User: Which surface of this bacterial ArsR family transcriptional regulator does the 63-residue minibinder cover?

Target: MIDESKSCADKLKILADTTRLSVLRILMEGSKHVGEINDVLGLEQSLLSHHLKVLRQAGFVTTTRDGKAVLYHFVPIIRQKGITKVIDLGCCILCFE

Starting design: RRQHRRNLRLARRKAREVVRELRRKGYDVTDEFERAFFDVYEALVSLAEREGEPVEDFYIIFR

Folding the sequences together gives this model.
């Protein structure tokens, strides 16, 4: 939709970061706690928390409570063709084949 | 080093083709959108190279 162009640009800006793309790739393999994500990335915790907040607010990840901890989930678009390595922006789809 | 430049040229070419197609279809492709779009392609190249994956495996499909 043409009136969605600004919203799509905002989402693209969120994805235009190699670290945030890496977080999403990690979560595509399975839901994880922040410590598990950082075992792979090795960032300062406040920086990783910032990236996760940005991704969550943009709708790319969701969270659930796992006791006292937070479990992060990738928000996939599931299609009949069975591929889960996509990020649906509404205006376009990023594919990781 | 040469492979990185090749990857960047491929990504930028794909990004230009997509923007051109969107404009042909009548989408209002703002400078902000175009810049963000190119930045995503550049981030995808960096990710593919870091992960040791072919850059060609990362692409964008329009709805």
């Amino acid at each position: 939709m043409i009136d969605e162009s600004k919203s799509c640009a905002d989402k693209l800006k969120i994805l235009a970061d190699t670290t945030r793309l890496s977080v999403l790739r990690i979560l595509m393999e399975g839901s994880k706690h922040v410590g598990e994500i950082n075992d792979v990335l090795g960032l300062e915790q406040s920086l990783l928390s910032h990236h996760l907040k940005v991704l969550r607010q943009a709708g790319f990840v969701t969270t659930t409570r796992d006791g006292k901890a937070v479990l992060y989930h990738f928000v996939p678009i599931i299609r009949q063709k069975g591929i889960t390595k996509v990020i649906d922006l509404g205006c376009c789809i990023l594919c990781f084949e | 080093r040469r492979q990185h430049r090749r990857n960047l040229r491929l990504a930028r070419r794909k990004a230009r083709e997509v923007v051109r197609e969107l404009r042909r279809k009548g989408y209002d492709v703002t400078d902000e959108f175009e810049r963000a779009f190119f930045d995503v392609y550049e981030a995808l190249v960096s990710l593919a190279e870091r992960e040791g994956e072919p850059v060609e495996d990362f692409y964008i499909i329009f709805r």

Expert: It covers a helical patch near the target's N-terminus and a strand near its C-terminus. The binder's second helix lies across target L12, A16 and L21, while its strand pairs with the target backbone at I93 and C95. All structures and binding outcomes here come from computation, not measurement.

User: Take the start as the working design. Does E32->R/S46->T/D57->N make association with the target less stable?

Expert: No, predicted stability is about the same. Binder position 32 trades a salt bridge with target K13 for one with D10, plausibly an even exchange. The new threonine sits more closely against target T18, and the asparagine keeps the backbone hydrogen bond to target E97. A tie leaves the working design unchanged.

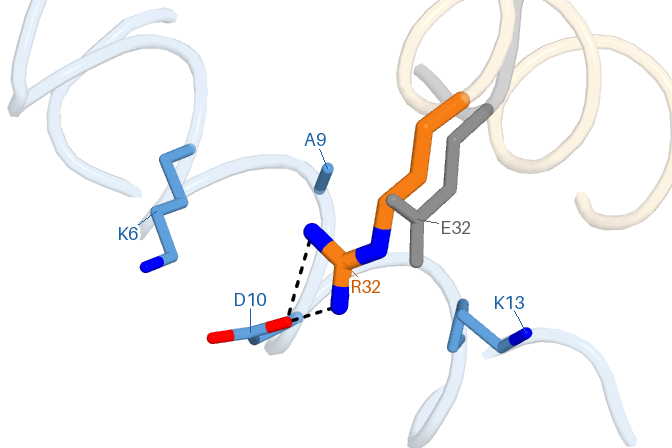
Binder E32->R beside target D10 and K13, with the old side chain gray, the new one orange and target residues blue. Each close-up shows one of several predicted models, with close polar atoms joined by dashes; only those that persist from model to model count as bonds in the text.

User: Is S46->E/F58->Y/I61->P likely to strengthen binding?

Expert: No, it is predicted to be neutral. The glutamate rests on target T18 and the tyrosine adds a hydrogen bond to target R25, but proline, lacking an amide hydrogen, loses the backbone bond to target I93. Gains and losses may cancel.

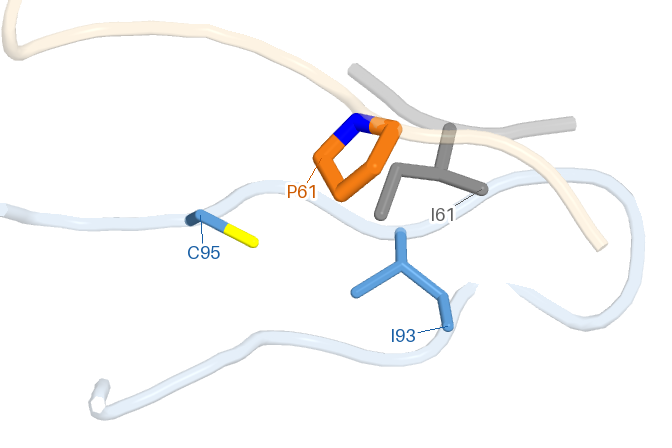
Binder I61->P beside target I93 and C95.

User: Evaluate R63->K: better binder, worse binder, or equivalent?

Expert: Equivalent, by prediction. Lysine keeps the positive charge at the binder's end, and with it the salt bridge to target D88. Added contacts with target G90 and C91 bring no evident benefit.

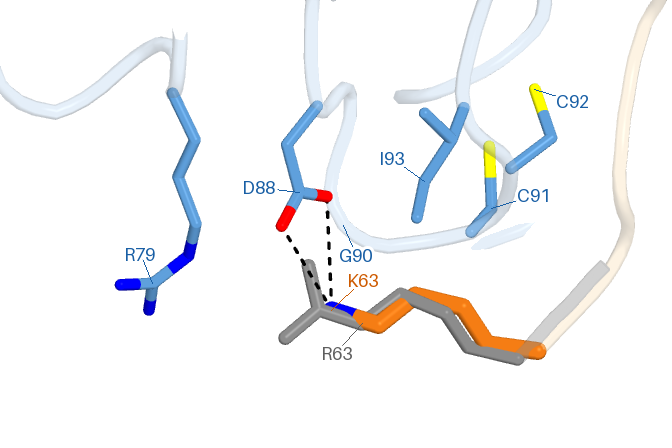
Binder R63->K with target D88, G90, C91 and I93.

User: Tell me what F33->I does to affinity for the target.

Expert: It leaves predicted affinity unchanged. On the binder's second helix, phenylalanine touches target C8, A9 and L12, whereas isoleucine meets S5 and A9. The ring appears dispensable.

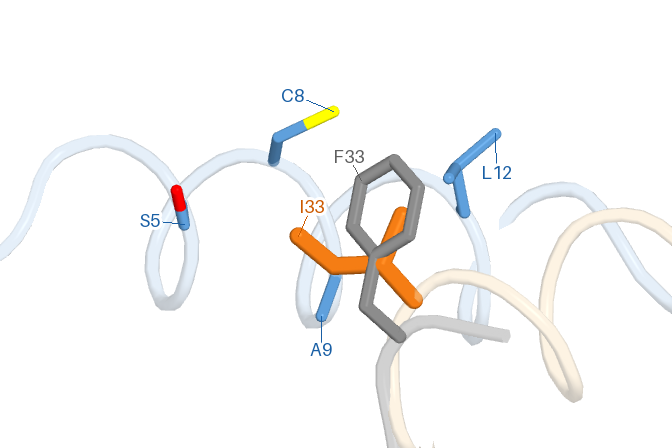
Binder F33->I with target S5, C8, A9 and L12.

User: Does A36->L/D39->N/I60->E make the association less stable?

Expert: Yes, the modelled association becomes less stable. Originally, binder A36 sits against target L12, binder D39 grazes target A16, and binder I60 lies on target C92 and L94. The variant cannot be placed reliably. Leucine might crowd the helix contact, or glutamate might bury a charge against the nonpolar strand, but this trial isolates no cause. The working design stays.

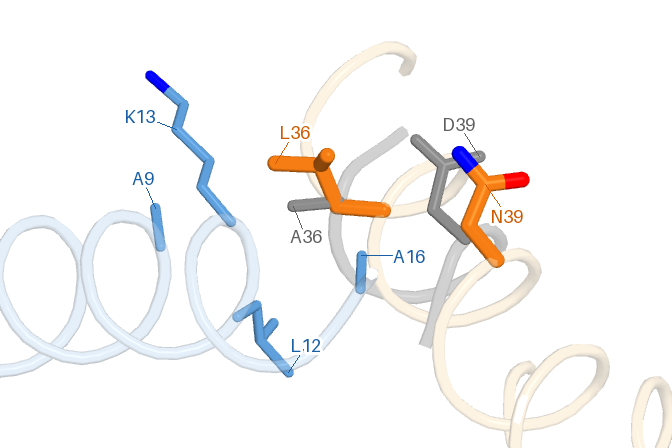
Binder A36->L/D39->N with target A9, L12, K13 and A16.

User: Is I60->L likely to strengthen binding?

Expert: No, the expected effect is neutral. Leucine keeps this strand position hydrophobic and still reaches target L94, which seems sufficient even without the contact to target C92.

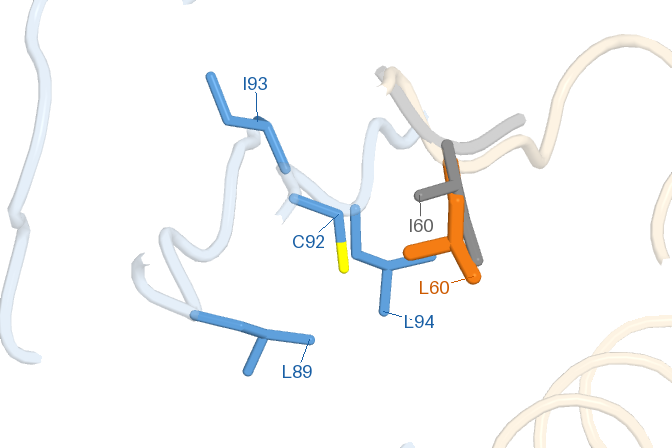
Binder I60->L near target C92, I93 and L94.

User: Is D28->Q a better binder, a worse one, or equivalent?

Expert: Equivalent in the predictions. This loop residue hydrogen-bonds to target S5 through its backbone in both versions, so the side chain probably matters little.

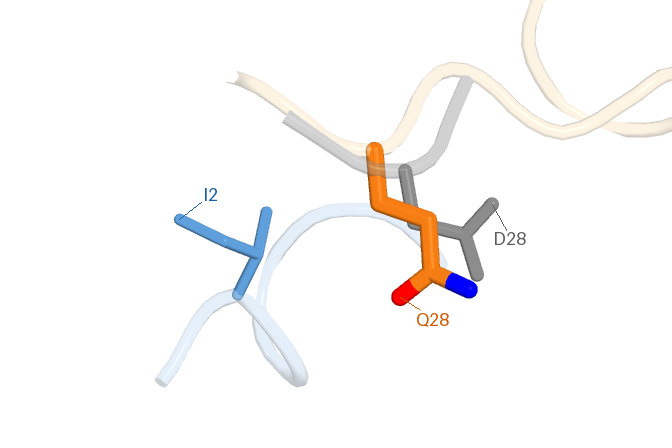
Binder D28->Q near target I2.

User: What does V40->N do to affinity?

Expert: It lowers predicted affinity sharply. Valine, in the middle of the binder's second helix, nestles among target L12, L15, A16 and L94, where the helical patch meets the strand. No dependable bound structure emerges with asparagine. Its amide would probably give up water without finding hydrogen-bond partners in this nonpolar pocket. The working design keeps valine.

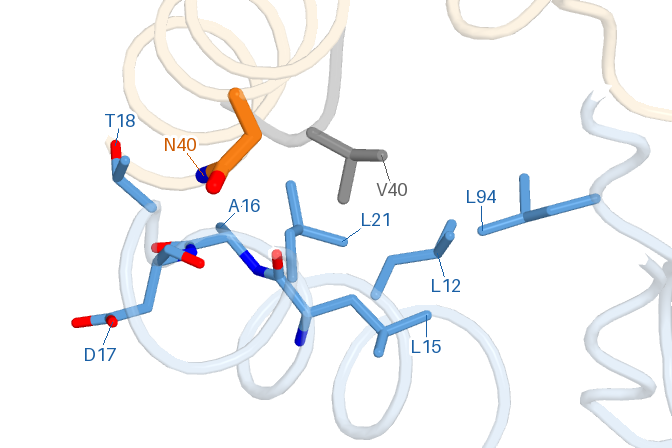
Binder V40->N among target L12, L15, A16 and L94.

User: Does F58->M destabilize the association?

Expert: No, computed stability is about the same. The ring on the binder's strand lies against target R25 and F96, while methionine only brushes R25 and C95. The contacts do not explain why that loss is tolerated.

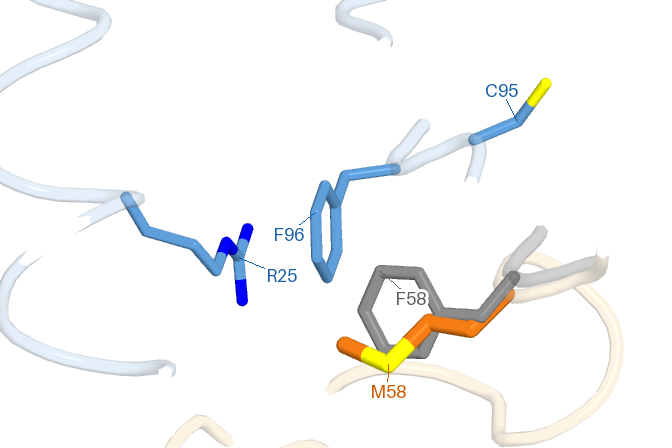
Binder F58->M with target R25, C95 and F96.

User: Is D39->I likely to strengthen binding?

Expert: No, it is predicted to weaken it, so aspartate stays. This helix residue hardly reaches target A16, and the variant's placement is uncertain, so contacts offer no explanation. A charged side chain may suit this edge of the interface, which would also fit the setback in the trial containing D39->N.

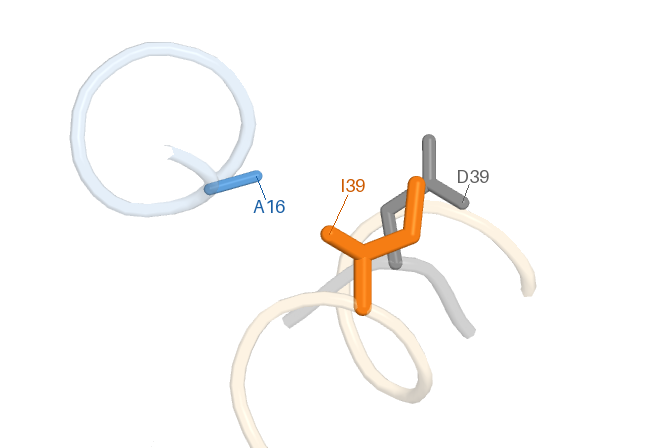
Binder D39->I beside target A16.

User: Evaluate Y27->L/I61->F/R63->Q: better, worse, or equivalent?

Expert: Equivalent, as modelled. Binder loop position 27 makes no lasting contact either way. Phenylalanine preserves the backbone bond to target I93 and adds packing there, while glutamine gives up the salt bridge to target D88. These effects may offset each other.

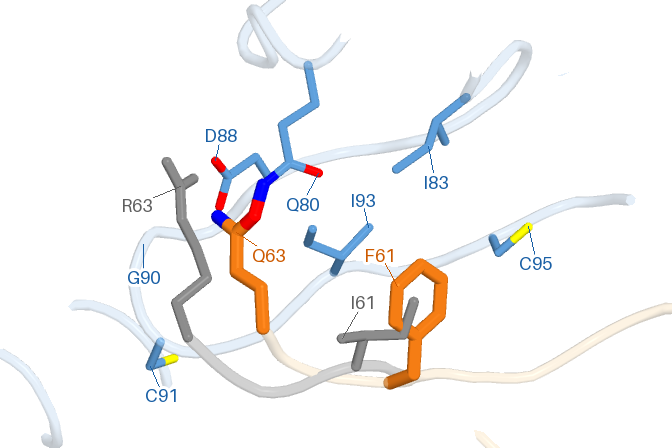
Binder I61->F/R63->Q with target D88, I93 and C95.

User: Tell me what E32->D does to affinity.

Expert: Predicted affinity is unchanged. The shorter acid packs less against target K13 but still forms the salt bridge, and it remains near the like charge of target D10. The electrostatic balance looks similar.

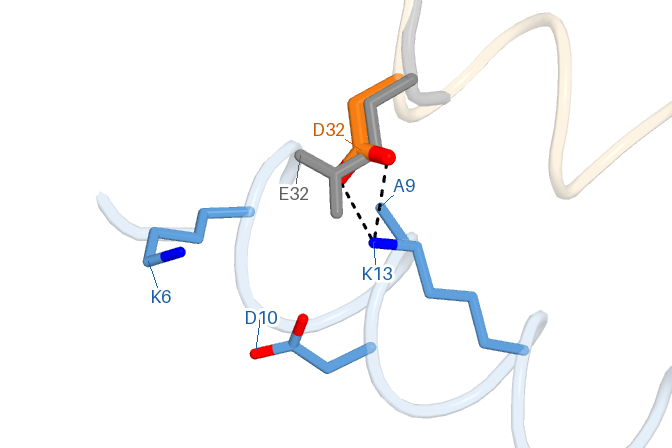
Binder E32->D near target D10 and K13.

User: Does E32->R/L44->Y/Y59->I make the association less stable?

Expert: No, modelled stability holds about level. Arginine pairs with target D10 but sits near the positive K13, swapping one repulsion for another. Binder Y44 retains target F96 and loses L21. Binder I59 stops packing against target C95 yet keeps their backbone bond, which may matter more. The working design is still the start.

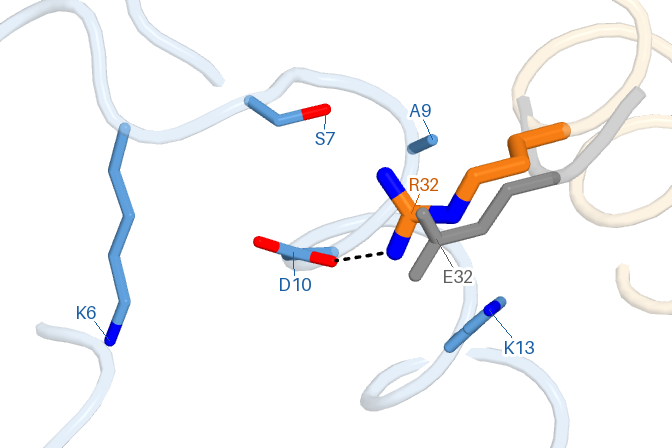
Binder E32->R with target K6, D10 and K13.

User: Is F33->L/D57->S/R63->Q likely to strengthen binding?

Expert: Yes, predicted binding is much stronger, and this becomes the working design. Leucine keeps target C8 and A9 while exchanging L12 for S5. Serine retains the backbone bond to target E97, and glutamine turns the salt bridge with target D88 into a hydrogen bond. Binder L22 and Y27 also now reach target C91, suggesting that the binder settles differently. No single replacement earns the credit, and R63->Q has already appeared in a neutral combination.

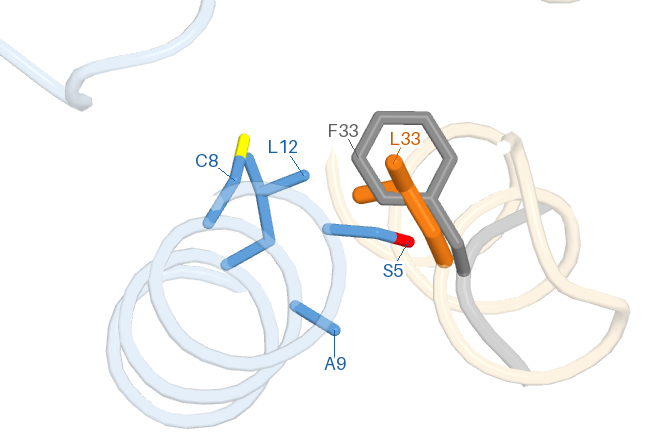
Binder F33->L with target S5, C8, A9 and L12.

User: Against that working design, is L10->Y better, worse, or equivalent?

Expert: Equivalent, by prediction. Neither side chain at this position on the binder's first helix consistently touches the target, so leucine stays.

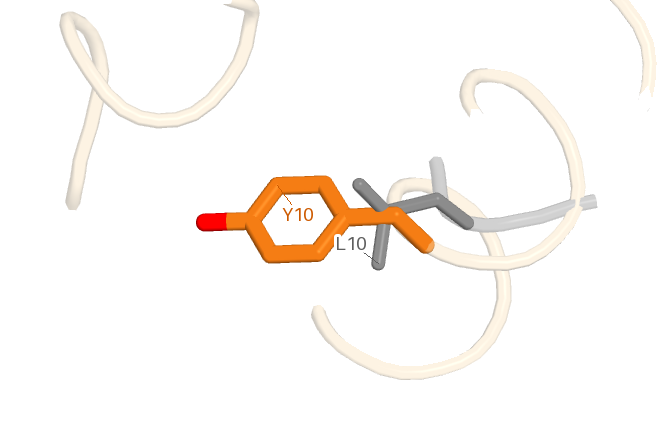
Binder L10->Y, with no target residue close enough to draw.

User: What does F62->A do to affinity?

Expert: It raises predicted affinity and joins the working design. Phenylalanine presses on target C92, whereas alanine only skims C91 and C92. Elsewhere, binder L44 gains target L94 and binder Y59 hydrogen-bonds to target E97, though binder I61 loses packing on target I93. Removing the ring may let the strand seat more comfortably, but both added contacts also appear in the neutral first trial, so they are an incomplete explanation.

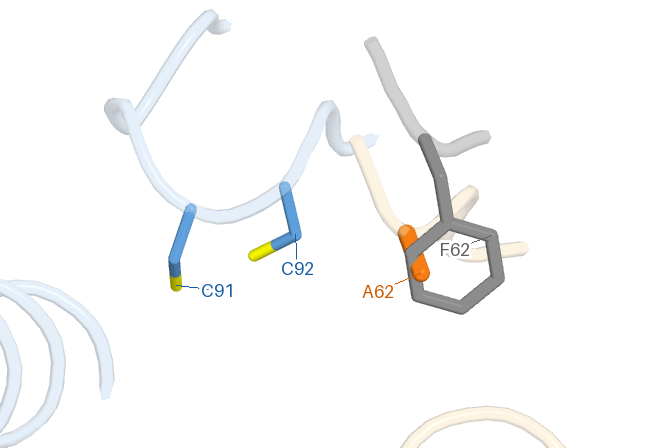
Binder F62->A beside target C91 and C92.

User: Does F37->V make the association less stable?

Expert: No, the predicted association becomes more stable, and valine is carried forward. The ring on the second helix contacts target L12 and C92, while valine scarcely reaches L12. Target R25 gains packing from binder L47 and switches its salt bridge from binder E53 to E51. Meanwhile, binder T30 loses a hydrogen bond to target S5, and binder I60 leaves target L94. Less bulk may allow the helix to shift into a better overall fit.

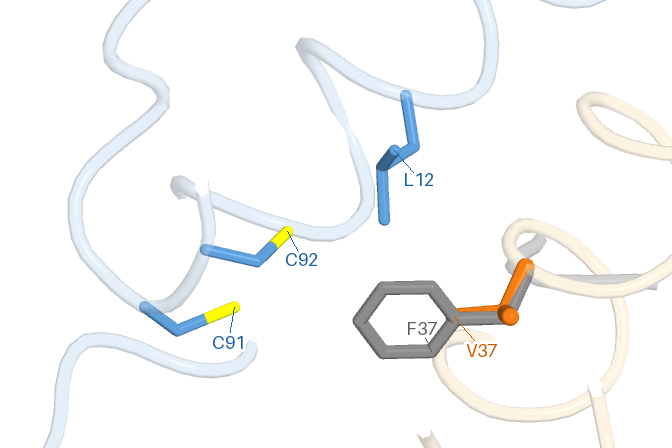
Binder F37->V with target L12, C91 and C92.

User: Which design ranks highest overall?

Expert: The one carrying F33->L/F37->V/D57->S/F62->A/R63->Q, which is predicted to bind far better than the start.

Its sequence: RRQHRRNLRLARRKAREVVRELRRKGYDVTDELERAVFDVYEALVSLAEREGEPVESFYIIAQ

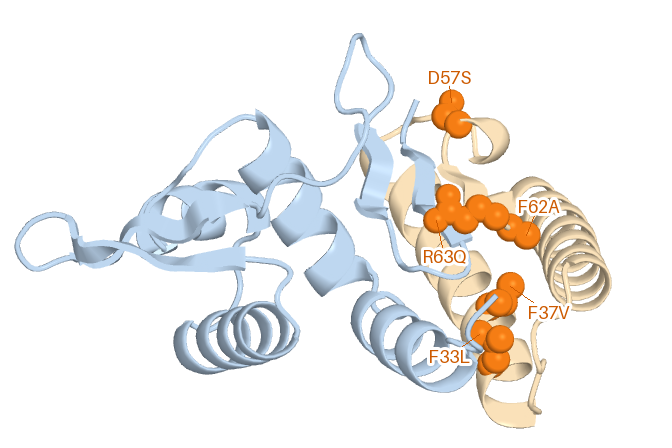
The final complex, with the target pale blue, the binder pale orange and side chains that differ from the start as orange spheres.

User: What does this target want from a binder?

Expert: The predictions favor a nonpolar helix face beside a paired strand. Binder V40 fills the pocket at target L12, L15 and A16, flanked by the binder's small A36 and A43, while binder L44 and L47 cover target L21. At the rim, binder R50 hydrogen-bonds to target S22 and binder E51 pairs with target R25. Binder positions 57, 59, 61 and 63 make backbone bonds to target E97, C95, I93 and C91, and accept varied side chains.

More bulk is not automatically better: the predictions prefer valine at binder 37 and alanine at 62 over phenylalanine, and favor binder L33, S57 and Q63 as a set. They argue against asparagine at binder 40 and isoleucine in place of the acid at 39. Keeping binder 60 hydrophobic looks prudent, though a charge there appears only in combination. Reversing the charge at binder 32 shows no predicted advantage in the combinations tried, probably because the target presents both charges nearby.